Editing a helical minibinder against a bacterial TerB protein

The surface this binder covers on its target, a bacterial TerB family tellurite resistance protein, is made of short helices and the loops between them. A hydrophobic patch lies in the middle, with acidic side chains on either side.

Target sequence: MKKSNKSIAGYHLLMLLSSVDGEFSPEEGLKFQEFLADEFPFKIDLDDELDIIATLHPEDWKNHFEFHAQCFYDDSTEDERKSFLEFAKSLIKADEAVTDKEHDYYTMLKKMWKMN

Starting binder sequence: SYRRRRRERLKKKAEVLKPQIEEKRREVEEAGGFTPEVEKIFARIYRLYNELISILDSSEELPEIILEYPADIIFAVRLNLQRL

Predicted complex (target, then binder):
């Protein structure tokens, strides 16, 4: 897997979190990009990243998530990680009930980033 | 024209989706697997695909930020196909 900067890594993390139970909404994709652009100024074409995520086998999701969580950690500040976690938490809590898989991946992210 | 080339790439990806949806439908029909859950997934796929084609066939120019939306629709269709 190719090392990614915090913006690309963040996109992978959010797309995987939102897709883990199969209910990704295209409107959520726009929210992810707006959040990332506001927090980490960039403008890039994400078509290749979408193709990578769309072709992941389910057995590879955990390793893929861990890889980009590390990439984000290596390229971000503690404040940026806190802001990212708040946004990610708002996405999974805003719907209805947090699924077991969403909770597991969010917890893994907090553990890898040494946050409560 | 980066925007025009990206719109053309998205149209080509959408064209590939239609036969993929139909092949998956045939596979499910031949396996006798049309449950209510599968029907809901197909209904979502067709709704997303029809919206995608409506956007991509529109004569209106799409703003730069709006081109991300059809890309996200394509992803959503592919994700739902994996559930089948």
């Amino acid at each position: 897997m190719k090392k990614s900067n915090k913006s690309i890594a963040g996109y992978h993390l959010l797309m995987l979190l939102s897709s883990v139970d199969g209910e990704f909404s295209p409107e959520e994709g726009l929210k992810f990009q707006e959040f990332l652009a506001d927090e980490f100024p960039f403008k890039i074409d994400l078509d290749d990243e979408l193709d990578i995520i769309a072709t992941l086998h389910p057995e590879d999701w955990k390793n893929h998530f861990e890889f980009h969580a590390q990439c984000f950690y290596d390229d971000s500040t503690e404040d940026e990680r806190k802001s990212f976690l708040e946004f990610a938490k708002s996405l999974i809590k805003a719907d209805e009930a947090v699924t077991d898989k969403e909770h597991d991946y969010y917890t893994m992210l907090k553990k890898m980033w040494k946050m409560n | 024209s980066y925007r025009r080339r990206r719109r053309e790439r998205l149209k080509k990806k959408a064209e590939v989706l239609k036969p993929q949806i139909e092949e998956k439908r045939r596979e499910v029909e031949e396996a006798g697997g049309f449950t209510p859950e599968v029907e809901k997934i197909f209904a979502r796929i067709y709704r997303l695909y029809n919206e995608l084609i409506s956007i991509l066939d529109s004569s209106e120019e799409l703003p730069e930020i709006i081109l991300e939306y059809p890309a996200d629709i394509i992803f959503a269709v592919r994700l739902n196909l994996q559930r089948l």

The binder has 84 residues in three helices. The third lies across the target's Met15, Phe24, Pro26 and Ala54, the first faces the target's Asp45, Asp47 and Asp51, and the second reaches the edge of the site. Every structure and binding outcome here is predicted rather than measured. Each design is built on and compared with the template, meaning the best design so far. Edits always refer to binder positions.

E68D raises predicted affinity and becomes the template. Both the old glutamate and the new aspartate rest against the target's Gln33 from the binder's third helix. The charge is the same, so the benefit may come from a shorter, less flexible side chain fitting beside that amide.

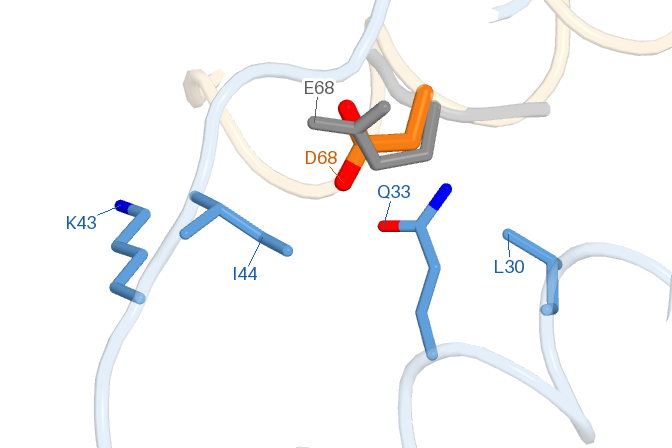
E68D near the target's Leu30 and Gln33, with the old side chain gray, the new one orange and target residues blue. Only one of the repeated predictions is pictured each time, with dashes for its possible hydrogen bonds; the text counts only contacts that most of the models share.

With I55V+D72N, predicted affinity is far lower, and the pair is dropped. The binder's Ile55, in the second helix, has no lasting contact with the target, while its Asp72 lies against the target's Phe24, Pro26 and Gly29. The edited binder cannot be placed reliably, and this design alone cannot tell us which edit is responsible.

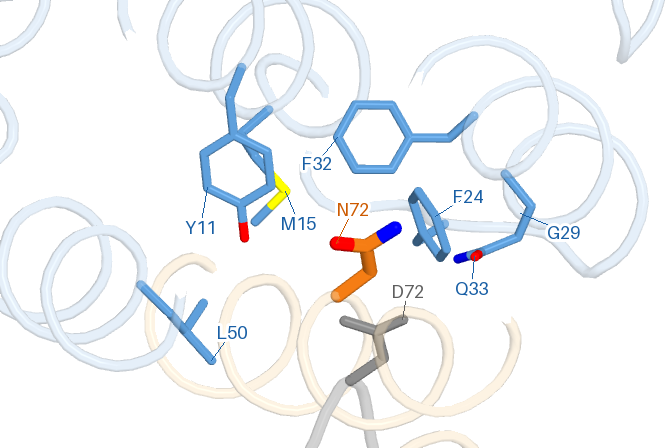
D72N among the target's Phe24, Gly29 and Gln33.

R78Q is predicted to destabilize the complex severely and is set aside. In the third helix, Arg78 forms a salt bridge with the target's Asp51 and leans on its Ala54. The shorter, neutral glutamine loses the bridge and only grazes Ala54. The binder's Asp72 also leaves the target's Gly29, and its Gln82 loses a hydrogen bond to the backbone of the target's Leu56. Losing the charge pair probably loosens this helix.

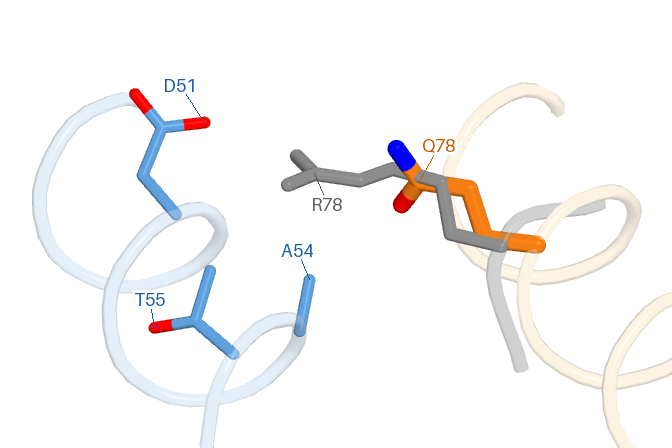
R78Q beside the target's Asp51, Ala54 and Thr55.

For A76I, predicted affinity is much lower, so alanine stays. The binder's Ala76 nestles against the target's Phe24 and Pro26, and with isoleucine no dependable complex emerges. Although the surface is hydrophobic, it seems to have no room for a bulky, branched side chain.

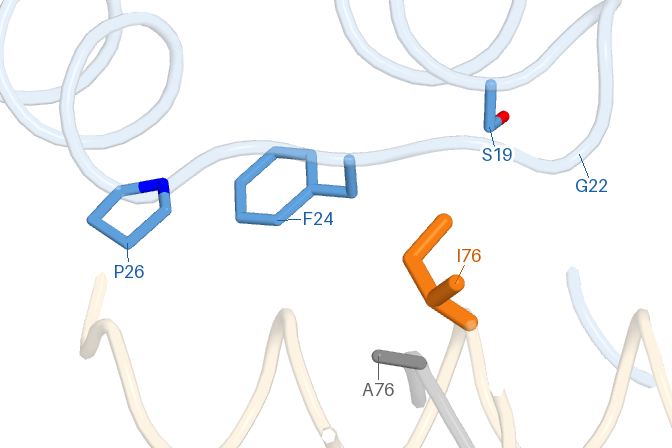
A76I next to the target's Phe24 and Pro26.

D72N on its own is predicted to stabilize the complex and joins the template. Asparagine keeps the contacts with the target's Phe24, Pro26 and Gly29 and adds a hydrogen bond to the Pro26 backbone, although the binder's Gln82 loses its bond to the target's Leu56. The amide can donate a hydrogen bond where a charged aspartate cannot, and it likely costs less to bury. This points to I55V, alone or in combination, as the trouble in the earlier pair.

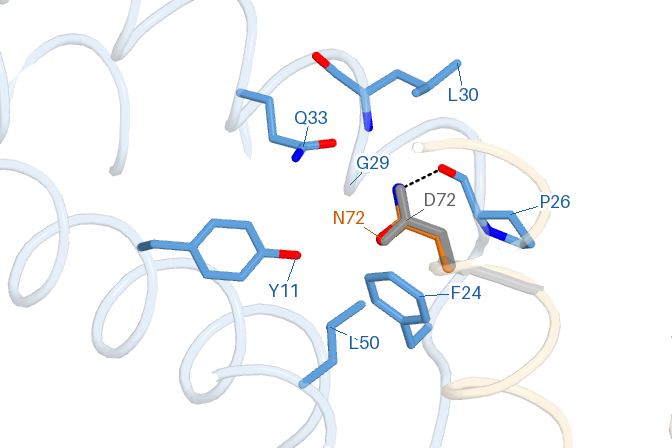
D72N with the target's Phe24, Pro26 and Gly29.

E61D gives far lower predicted affinity and is discarded. Glu61 sits in a binder loop with no persistent target contact, yet shortening it leaves the binder's placement uncertain. The contacts do not explain this.

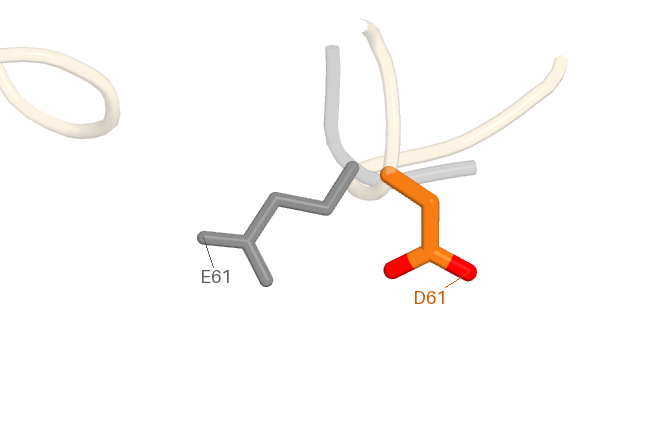
E61D overlaid on the template's pose, with no target residue close enough to draw.

S58A is predicted to destabilize the complex greatly, and the template keeps serine. Neither side chain engages the target from this loop position, but the binder shifts. Its Tyr69 loses its packing against the target's Glu27, its Ala76 leaves the target's Phe24, and its Gln82 loses a hydrogen bond to the target's Ala54 backbone. The serine hydroxyl may help shape the loop that positions the third helix.

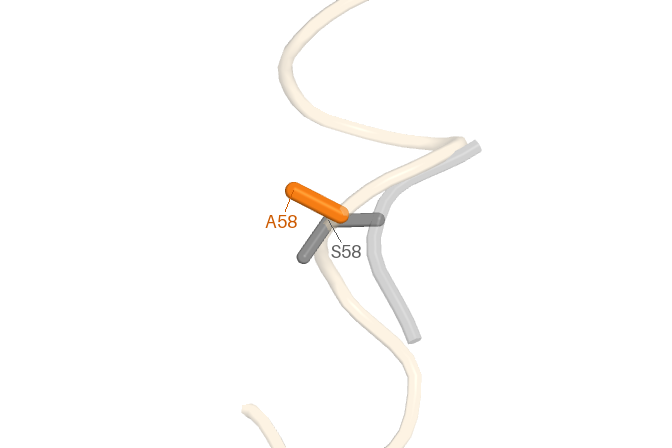
S58A with the old binder overlaid on the new pose and no target residue close enough to draw.

R6S+D68E sharply lowers predicted affinity and is not kept. In the template, the first helix's Arg6 forms salt bridges with the target's Asp45 and Asp47, and Asp68 meets the target's Gln33. The new design yields no trustworthy arrangement. Since the starting binder tolerates Glu68, losing the arginine is the likelier main cause, but the edits are not separated here.

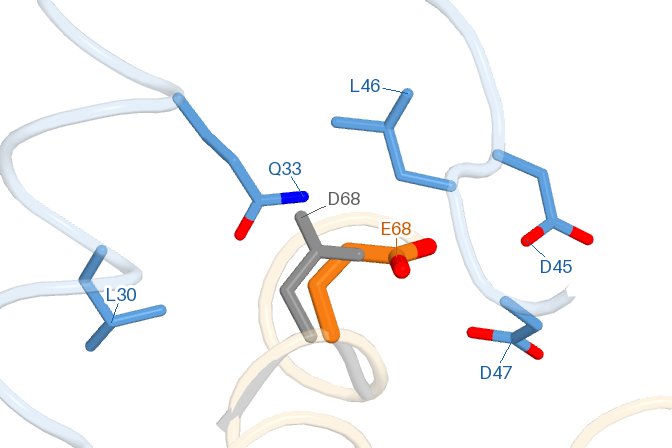
D68E overlaid on the template's pose, near the target's Leu30 and Gln33.

R44K+L48N brings higher predicted affinity, and both edits enter the template. In the second helix, Arg44 only brushes the target's Glu23, whereas Lys44 forms a salt bridge with it. The binder's Leu48 touches the target's Pro26, a contact that Asn48 gives up. The binder's Gln82 also regains its hydrogen bond to the target's Leu56 backbone. The new charge pair is a plausible source of the gain, though neither edit is tested alone.

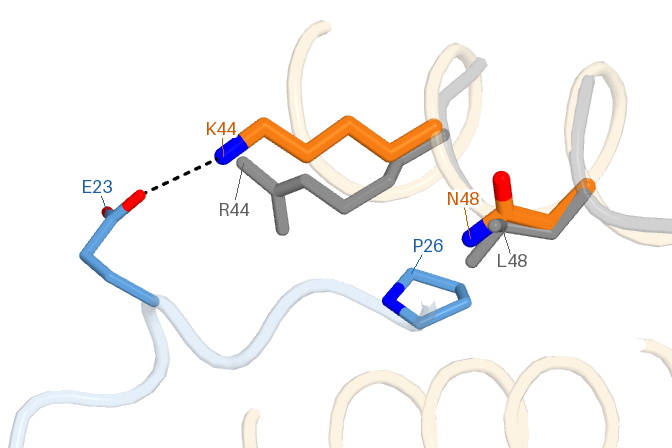
R44K+L48N facing the target's Glu23 and Pro26.

Predicted affinity falls steeply with N72R+F75M, which is left behind. The edits remove the binder's Asn72, with its backbone hydrogen bond, and its Phe75, which sits among the target's Met15, Phe24, Leu50, Ile53 and Ala54. No reliable complex is modelled. Arginine may be too large for its spot, and flexible methionine may fill the patch less well than a ring, so either could be at fault.

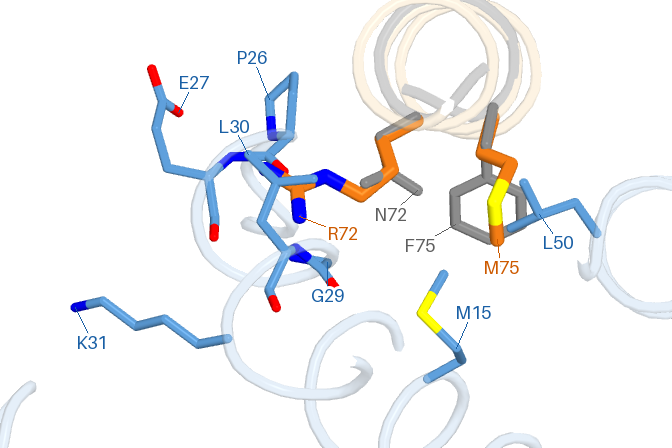
N72R+F75M overlaid on the template's pose, near the target's Met15, Pro26, Gly29 and Leu50.

R78W+R83N is predicted to destabilize the complex and is not adopted. Tryptophan still touches the target's Ala54 but cannot form the salt bridge to Asp51. At the end of the third helix, Asn83 keeps the hydrogen bond to the target's Gly22 backbone but loses arginine's packing there. The binder's Tyr2 and Leu79 gain contacts, while its Asn72 and Gln82 lose some. The added packing apparently does not repay the removal of positive charge from an acidic site.

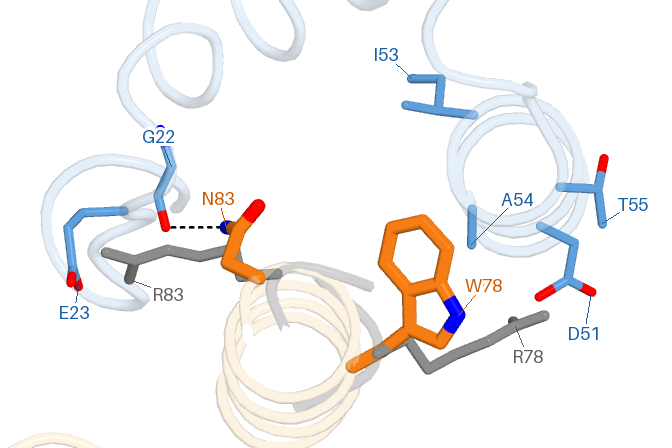
R78W+R83N near the target's Gly22, Asp51 and Ala54.

R78Q, now made on the current template, again has lower predicted affinity, though the drop is less severe than before. Glutamine stays against the target's Ala54, and the binder's Arg9 gains a salt bridge with the target's Asp47, which may cushion the loss. The bridge to the target's Asp51 is still missing, and Arg78 is retained.

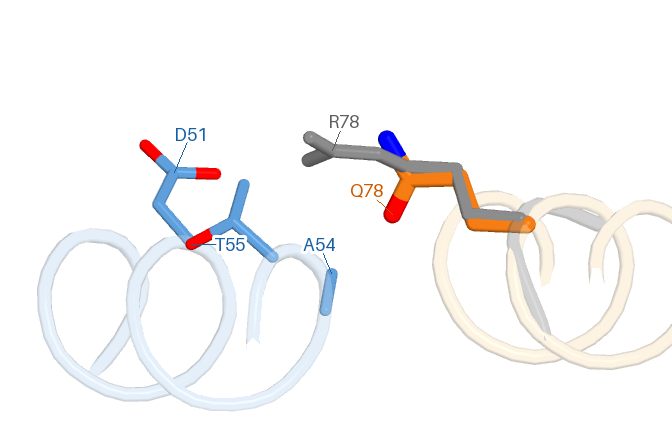
R78Q alongside the target's Asp51, Ala54 and Thr55.

With R6N+N80D, predicted affinity is far lower, and the template stands. Arg6 lies against the target's Asp45 and pairs with its Asp47, but Asn6 holds neither. The binder's Tyr2 loses its hydrogen bond to Asp45, although its Arg9 picks up Asp47. Position 80, in the third helix, only skims the target's Gly22 before and after. Removing a positive charge and adding a negative one could both hurt against this acidic surface.

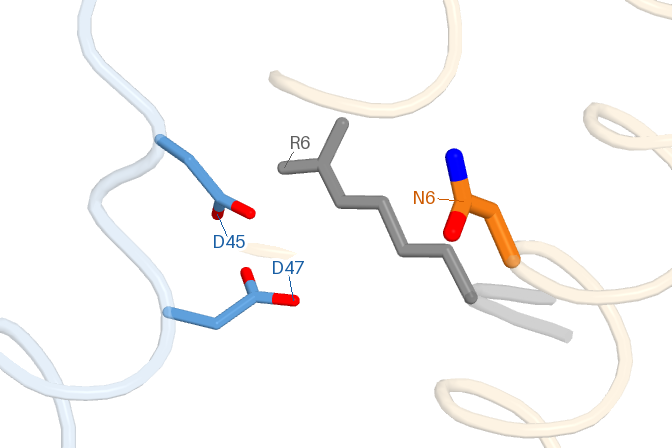
R6N opposite the target's Asp45 and Asp47.

R78F+L79F is predicted to destabilize the complex strongly and is dropped. Phe78 keeps the contact with the target's Ala54 but not the bridge to Asp51. Like leucine, Phe79 touches the target's Ser19, Gly22 and Trp61, and it adds Val20. The binder's Phe75 and Arg9 gain contacts too, but its Arg83 loses the hydrogen bond to the target's Gly22 backbone. More hydrophobic contact again seems a poor exchange for specific polar bonds, though each edit's share is unknown.

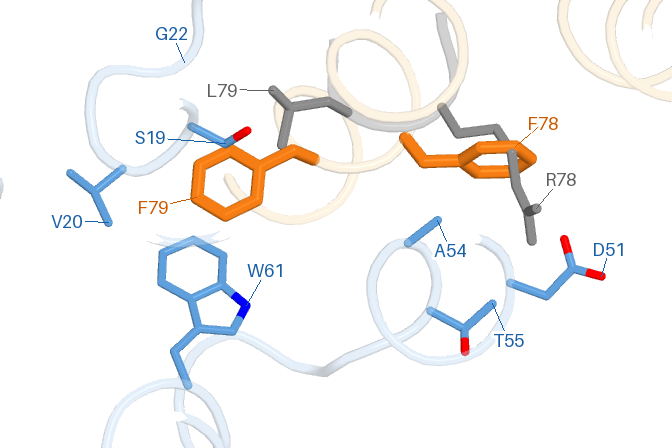
R78F+L79F among the target's Ser19, Val20, Asp51, Ala54 and Trp61.

A76R leaves predicted affinity far lower and is not carried forward. Arginine replaces the methyl group tucked against the target's Phe24 and Pro26, and the binder finds no convincing placement. As with isoleucine, crowding is the simplest explanation, here with a charge to bury as well.

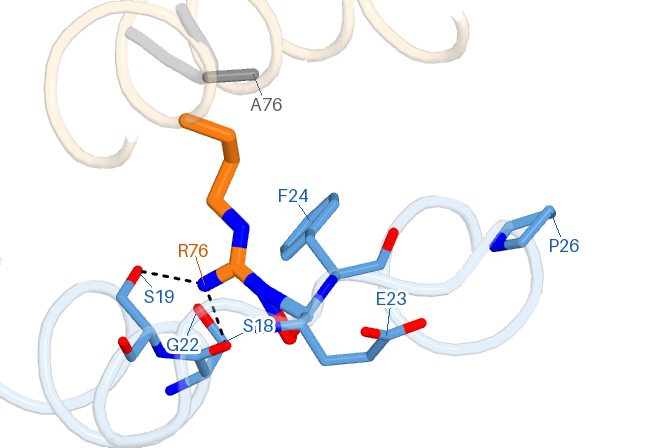
A76R beside the target's Gly22, Phe24 and Pro26.

K13R lowers predicted affinity, so lysine remains. From the first helix, Lys13 forms a salt bridge with the target's Asp51. Arginine instead pairs with the target's Asp48, touches its Asp47 and hydrogen bonds to that residue's backbone, while the binder's Tyr2 gains contact with the target's Asp45. Which aspartate is engaged appears to matter more than the added contacts.

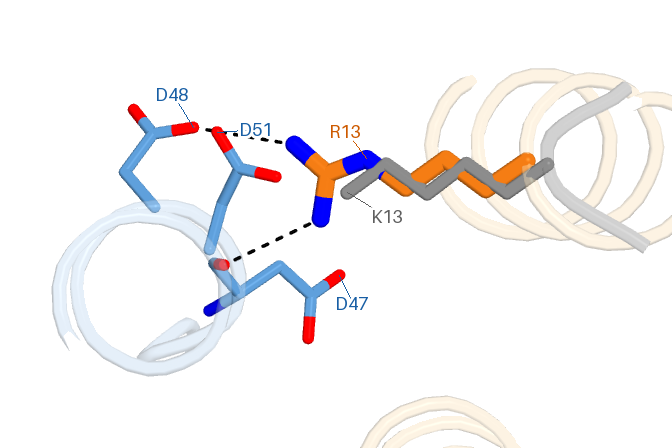
K13R with the target's Asp47, Asp48 and Asp51.

The best design overall carries R44K+L48N+E68D+D72N. Its predicted affinity is far higher than that of the starting binder, and its interface is modelled with confidence.

Final binder sequence: SYRRRRRERLKKKAEVLKPQIEEKRREVEEAGGFTPEVEKIFAKIYRNYNELISILDSSEELPEIILDYPANIIFAVRLNLQRL

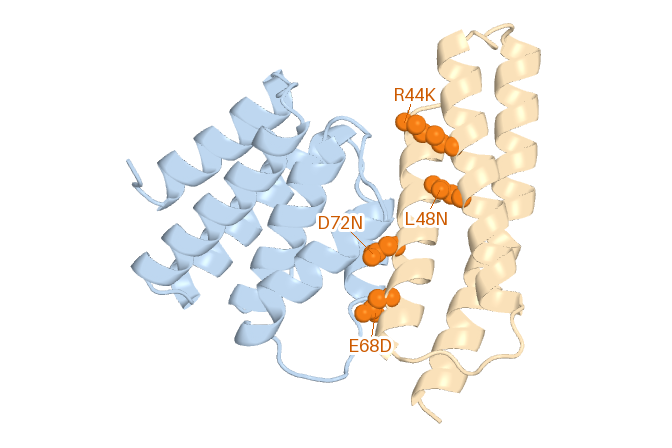
The whole final complex, with the target pale blue, the binder pale orange and the side chains that differ from the start as orange spheres.

For this target, the predictions favor a close-fitting third helix flanked by positive charges. At its center, the binder has aromatic Phe75 in the hydrophobic patch, small Ala76 against the target's Phe24 and Pro26, and neutral Asn72 bonding to the Pro26 backbone. Binder residues Tyr69, Ile73 and Leu79 complete the packing, Gln82 and Arg83 bond to the target's backbone, and a short Asp68 suits the target's Gln33.

Around that center, the favored design pairs the binder's Arg78 and Lys13 with the target's Asp51, its Arg6 with the target's Asp47, and its Lys44, introduced together with Asn48, with the target's Glu23. The predictions argue against bulk at binder position 76, neutral replacements for Arg78 and probably Arg6, and arginine at position 13. They also favor leaving the binder's Ser58, Glu61 and probably Ile55 alone, even though these lie away from the interface.